Interviewer: The target is a DUF1573 domain-containing protein from Pedobacter.

Target sequence: MKNKFIYFALLSLIYYSCKPIRKPILNVNHLVYDFKSIGKQDSVAGEFLIRNSGNDDLIIENIAPSCSCTIIGFEKKAIPPGKSALVKFVYKPVPAYDTGKVLKEIVLQANTEERLYVLKIIGSVY

Starting nanobody, numbered sequentially along the chain: EVQLVESGGGLVQAGESLRLSCAASGSISRFPVTGWYRQPPGKQREGVAAILSNGKTIYAESVKGRFAISKANAKNTVYLQMNSLRPEDTAVYYCKVWGEEDSYWGQGTQVTVSS

Predicted complex (target, then binder):
Amino acid sequence: MKNKFIYFALLSLIYYSCKPIRKPILNVNHLVYDFKSIGKQDSVAGEFLIRNSGNDDLIIENIAPSCSCTIIGFEKKAIPPGKSALVKFVYKPVPAYDTGKVLKEIVLQANTEERLYVLKIIGSVY
Amino acid sequence: EVQLVESGGGLVQAGESLRLSCAASGSISRFPVTGWYRQPPGKQREGVAAILSNGKTIYAESVKGRFAISKANAKNTVYLQMNSLRPEDTAVYYCKVWGEEDSYWGQGTQVTVSS
């Protein structure tokens, strides 16, 4: 009888101390995609790998490019713990504006504590 | 190297407004994305708003429609207009800028919203 109360109290302490905080964690393989150099009539296709290293579903709530010159492909689904998704893009220079060094942004808004993530596409346009 | 100094925080009643400012020591046009984060008491820092190089804005869902981010390049300043404040908006608010390879944080300004 005495051992049952001790085990119950110990199990309760272990249970409370082992209760994980449930949160998604967003990891990106690269924050910067460097296409090096392209001509004004070329285009660049690339991708960023998003991984959920947390213990709750990762949701990308919003995704926006800084320019209509960048087309984003992303399937809007929850990313379960340990799973990944691709943010695909195609960048096509705007000849009137894109000459020399360029920087284009993709901003992600996620249900993580960090919430905002900036992905960058850089290079030179000749 | 850039330094960011936030100001405009304080104690207000629920439903009131505050305008935060973030003054930069260098030109903010070098930073194509600028934004605001906040750290509520006992919680991790969370993103609140961002403004992109083309002027597009992004907001956390909890502040959308109440907060407005803007920047004035001539003044090297980023603003956060906070309307209809709620007690849950209580936090230290931080300015952040994203450069080509680096990002920089401000030191923070306290916002306290009492009911």

Designer: All structures and effects here are computed from models of the binding interface, not measured.

Interviewer: What happens with V to L at position 33, in the nanobody's CDR1?

Designer: Predicted binding is greatly reduced. In the starting design, our reference, V33 rests against the target's E105 and V118. With leucine, the model finds no reliable way to dock the nanobody. Leucine reaches farther and branches differently, so the space may be too tight for it.

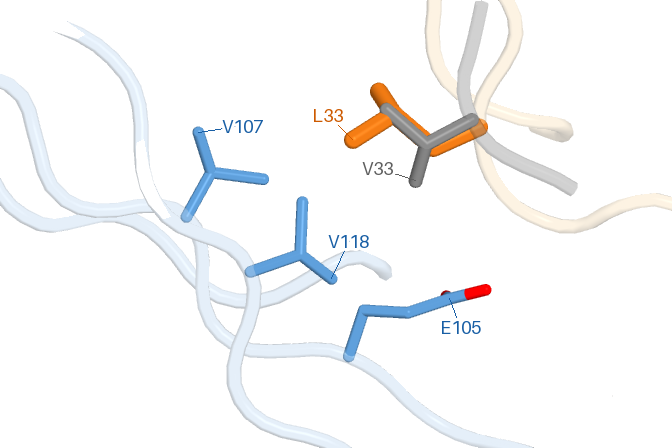
V to L at position 33 beside target E105, V107 and V118, with the old side chain gray, the new one orange and target residues blue. Throughout, dashed lines are the polar contacts of just the one model drawn; the discussion ignores those that don't recur across predictions.

Interviewer: And V to S at position 33?

Designer: Predicted binding is reduced, though less severely. Serine trades valine's packing for a hydrogen bond to target E105, and the nanobody's Y37 loses its hydrogen bond to target E114. Taken with leucine, this suggests that a compact nonpolar group fits best here.

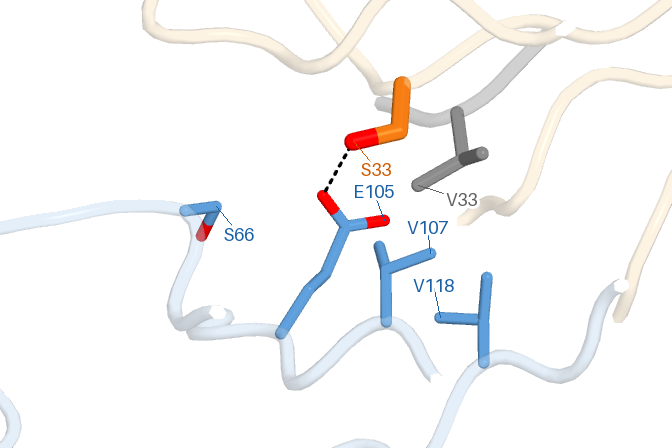
V to S at position 33, with target S66, E105, V107 and V118.

Interviewer: What about A to Y at position 50 with K to E at position 56, both in CDR2?

Designer: The pair is predicted to destabilize the complex severely. In the reference, A50 only grazes target L116, and K56 only grazes target P65. The variant has no dependable binding arrangement. Tyrosine may crowd the interface, or the charge reversal may be unfavorable, but their effects can't be separated.

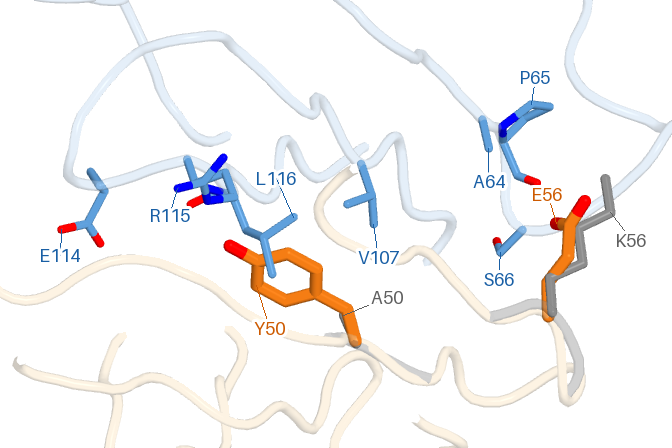
A to Y at position 50 and K to E at position 56, overlaid on the reference pose near target A64, P65 and L116.

Interviewer: In CDR3, how does W to G at position 98 fare?

Designer: Predicted binding drops sharply. W98 lies against target V118, and with glycine no convincing complex emerges. Removing the large ring probably uncovers a nonpolar patch and may also loosen the loop.

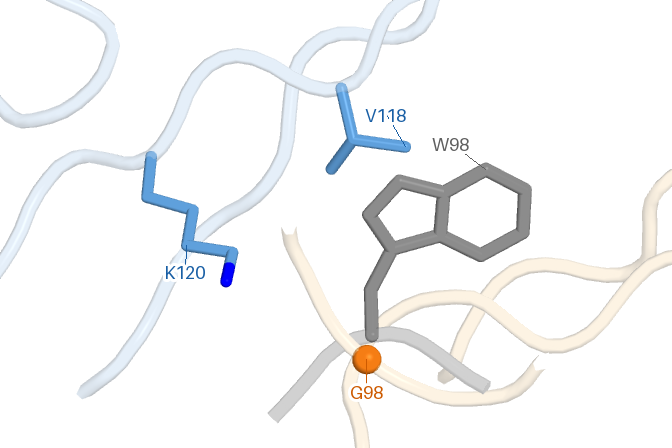
W to G at position 98, overlaid on the reference pose beside target V118 and K120.

Interviewer: And E to G at position 100?

Designer: Predicted binding is greatly reduced here too, and the nanobody's placement becomes uncertain. E100 hydrogen-bonds to target K120 through its backbone, which glycine could also do, so that contact doesn't explain the result. Added flexibility may make the backbone harder to hold in place.

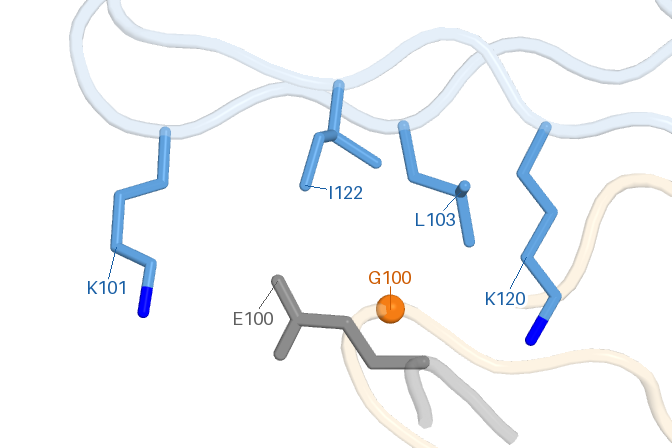
E to G at position 100, with target K101, L103, K120 and I122.

Interviewer: What does G to N at position 99 do?

Designer: It is predicted to destabilize the complex. G99 also makes a backbone hydrogen bond to target K120. The asparagine variant cannot be placed with confidence, so the cause is unclear, though this particular side chain may fit the loop poorly.

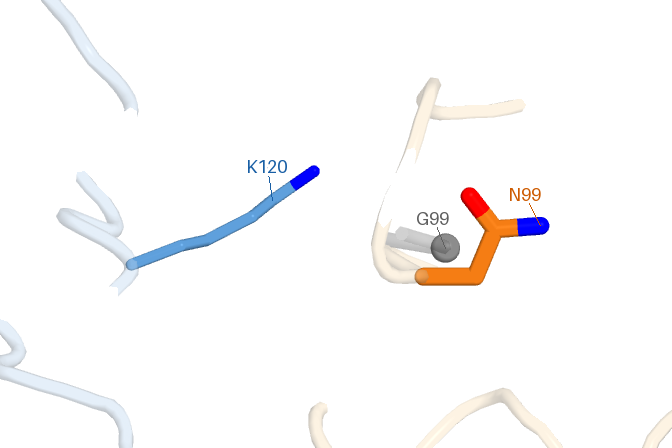
G to N at position 99, with target K120.

Interviewer: Suppose it is G to P at position 99, together with E to Y at position 101?

Designer: Predicted binding is reduced. Proline keeps the backbone bond to target K120. The nanobody's E101 hardly reaches that lysine, whereas Y101 settles against target V32 and I122. The nanobody's D102 gains a backbone bond to K120, while its G47 loses one to target R115. These contacts don't clearly account for the decline, and neither mutation can be singled out.

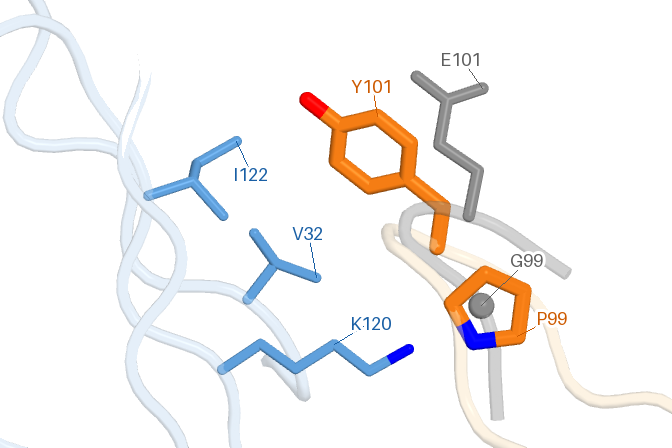
G to P at position 99 and E to Y at position 101, with target V32, K120 and I122.

Interviewer: Back in CDR2, what comes of S to P at position 53?

Designer: Predicted binding is improved, and this variant becomes the reference. Serine's hydrogen bond to target E105 gives way to proline packing against target S66, while the nanobody's R30 forms a salt bridge with E105. In the framework, Y37 gains packing against target L116, and G47 shifts its backbone pairing from target E114 to E113. Proline restricts the backbone, so it may steady CDR2 in a shape that suits the target's loop.

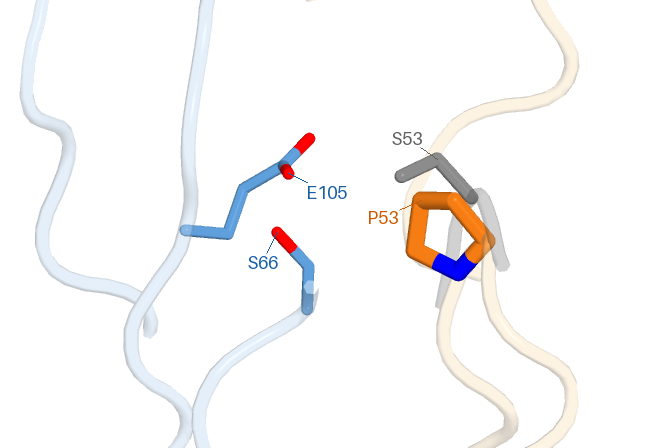
S to P at position 53, with target S66 and E105.

Interviewer: How about K to S at position 96 with E to D at position 100, both in CDR3?

Designer: Predicted binding falls steeply, with no trustworthy docking. In the present reference, K96 has only a marginal contact with target E114, and E100 lies against target L103. Serine removes a positive charge near an acidic residue, and aspartate shortens the side chain that reaches the leucine. Either could matter.

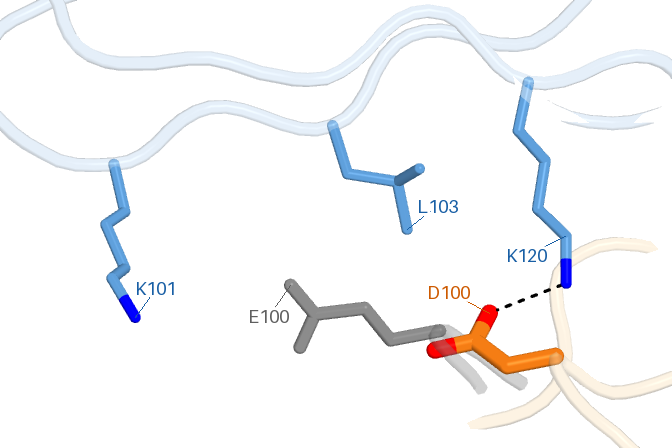
E to D at position 100, with target K101, L103 and K120.

Interviewer: And R to W at position 30, in CDR1, with K to Y at position 96?

Designer: This combination is predicted to destabilize the complex greatly, again leaving the binding arrangement unresolved. Tryptophan cannot reproduce R30's salt bridge to target E105, and tyrosine puts a bulky ring where K96 brushes target E114. Both unfavorable pairs replace K96, which hints that it matters, but neither isolates it.

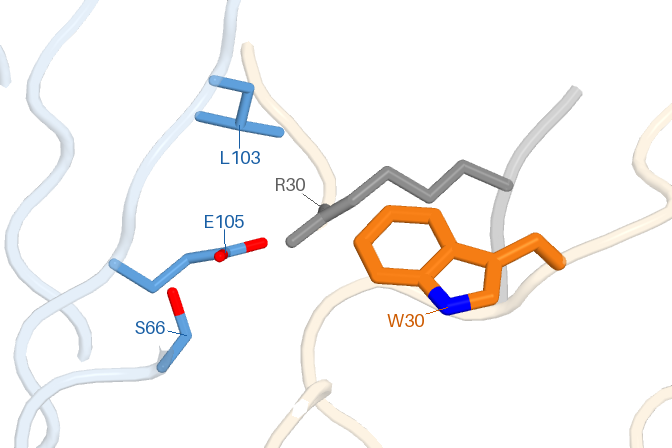
R to W at position 30, overlaid on the reference pose near target S66, L103 and E105.

Interviewer: What is the effect of S to D at position 103, in CDR3?

Designer: It is predicted to stabilize the complex, so it joins P53 in the reference. Serine has no lasting contact with the target, whereas aspartate forms a salt bridge with target K120. The nanobody's G47 regains its backbone pairing with target E114, although Y37 loses its hydrogen bond to that residue and A50 loses packing against target L116. The likely benefit is an opposite charge beside a lysine that CDR3 already engages.

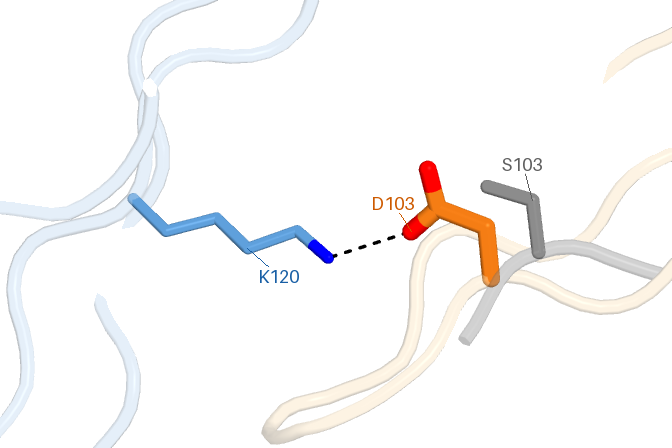
S to D at position 103, with target K120.

Interviewer: What about I to V at position 58, in CDR2, plus D to Y at position 102, in CDR3?

Designer: Predicted binding is reduced. I58 sits against target V107 and Q109, while the shorter valine only skims those residues, N62 and L116. The nanobody's residue 102 makes little contact with target K120 in either form, and Y37 recovers its hydrogen bond to target E114. Looser packing is a plausible cause, but the lost negative charge could contribute.

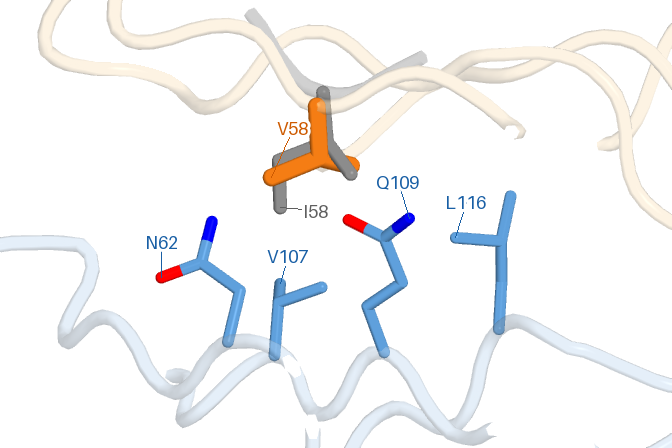
I to V at position 58, with target N62, V107, Q109 and L116.

Interviewer: And N to D at position 54, in CDR2, with G to S at position 99?

Designer: Predicted binding is essentially unchanged, so the reference stays. N54 packs against target S66 and hydrogen-bonds to its backbone, while aspartate makes only glancing contact. S99 preserves the backbone bond to target K120. The nanobody's V33 gains a backbone bond to target E105 but leaves V118, and the R30 salt bridge and G47's pairing with target E113 disappear. Glycine therefore seems dispensable at 99, at least in this combination.

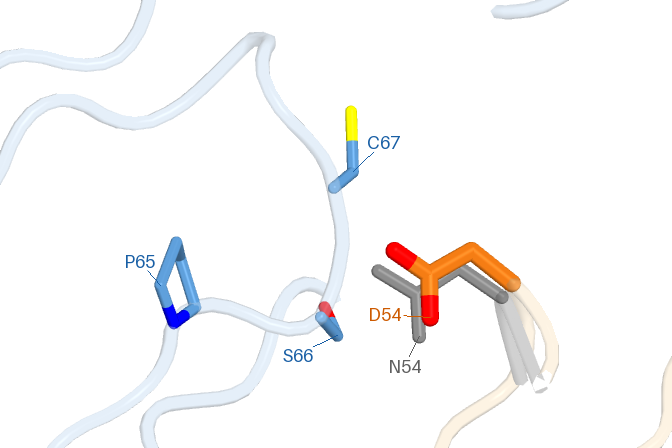
N to D at position 54, with target P65, S66 and C67.

Interviewer: How does W to V at position 98 turn out?

Designer: There is a large reduction in predicted binding. In this reference, W98 spans target L116, V118 and K120, and valine keeps only V118 and K120. The nanobody's V33 also loses its packing against V118, Y37 its packing against target E114, and G47 its pairing with target E113. Being hydrophobic is apparently not enough, and the ring's breadth may help seat other contacts.

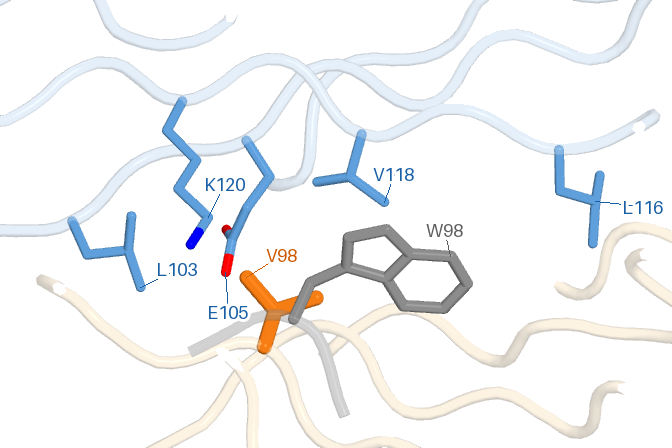
W to V at position 98, with target L116, V118 and K120.

Interviewer: What happens with L to Y at position 52, in CDR2?

Designer: It is predicted to destabilize the complex substantially. Leucine rests on target V107, and tyrosine extends to P65 and S66 as well. However, the nanobody loses R30's salt bridge to target E105, N54's packing against S66 and K56's against target A64. The larger ring may gain its contacts by displacing its neighbors.

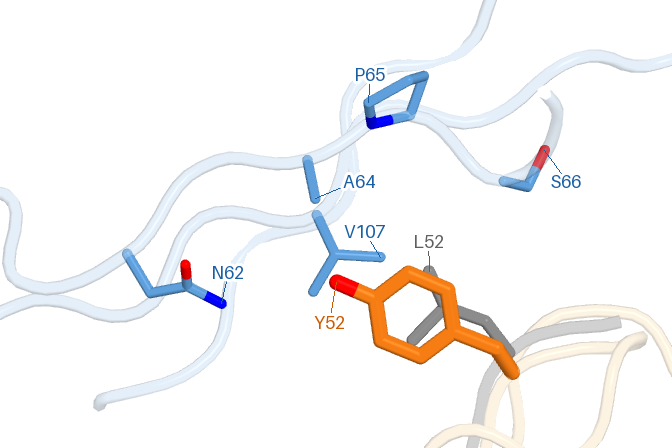
L to Y at position 52, with target A64, P65, S66 and V107.

Interviewer: And R to S at position 30 with E to Y at position 100?

Designer: Predicted binding is improved, and both mutations enter the reference. S30 gives up the salt bridge to target E105 and has no stable contact. E100 forms a salt bridge with target K101 and packs against L103, whereas Y100 lies against target K101, V102 and I122. The nanobody's V33 gains a backbone bond to E105 and leaves V118, while G47's pairing with target E113 and N54's bond to S66 are lost. An aromatic ring against this largely nonpolar patch may outweigh the lost salt bridges, though neither mutation is tested alone.

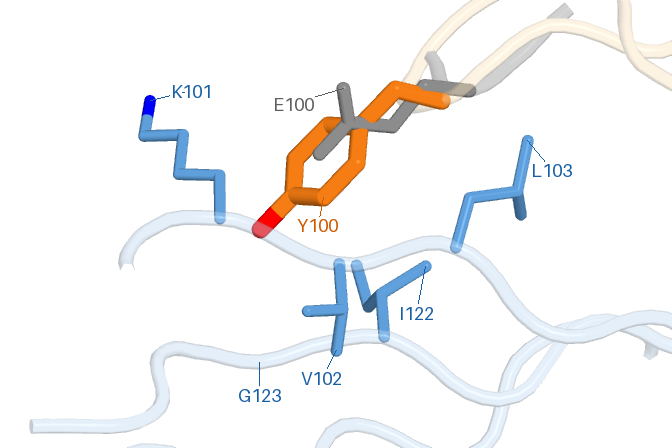
E to Y at position 100, with target K101, V102, L103 and I122.

Interviewer: What does W to Y at position 98 give?

Designer: Predicted binding is reduced. Tryptophan covers target V118 and K120, while tyrosine retains only V118, and the nanobody's Y37 loses its packing against target E114. As with glycine and valine, the smaller side chain seems to cover too little surface.

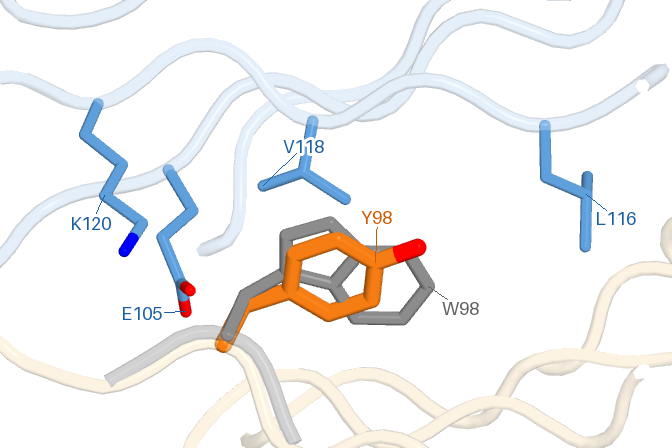
W to Y at position 98, with target L116, V118 and K120.

Interviewer: Which design comes out best overall?

Designer: The one carrying S to P at position 53, S to D at position 103, R to S at position 30 and E to Y at position 100. Its predicted binding is greatly improved over the start, and its interface is modelled with confidence.

Final sequence: EVQLVESGGGLVQAGESLRLSCAASGSISSFPVTGWYRQPPGKQREGVAAILPNGKTIYAESVKGRFAISKANAKNTVYLQMNSLRPEDTAVYYCKVWGYEDDYWGQGTQVTVSS

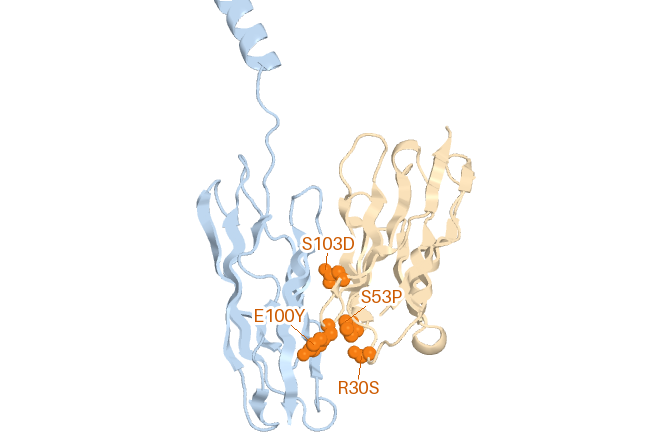
The whole final complex, with the target pale blue, the nanobody pale orange and side chains that differ from the start as orange spheres.

Interviewer: So what does this target want from a binder?

Designer: In CDR3, the predictions favor tryptophan at 98 over target V118 and K120, a backbone bond from 99 to K120, and aspartate at 103 to match that lysine's charge. Tyrosine at 100, tested alongside serine at 30, suits the patch formed by target K101, V102 and I122.

Around target V107, they favor moderately sized nonpolar side chains: valine at 33, leucine at 52 and probably isoleucine at 58, with proline at 53 against target S66. The nanobody's Y59 backbone bonds to target Q109, and framework residues Y37, G47 and A60 hold the target's E114 to L116 stretch, although these positions are not varied.

The predictions argue against shrinking residue 98, leucine or serine at 33, tyrosine at 52, asparagine at 99 and glycine at 100. Replacing K96 or enlarging A50 also looks risky, though that evidence comes only from paired mutations.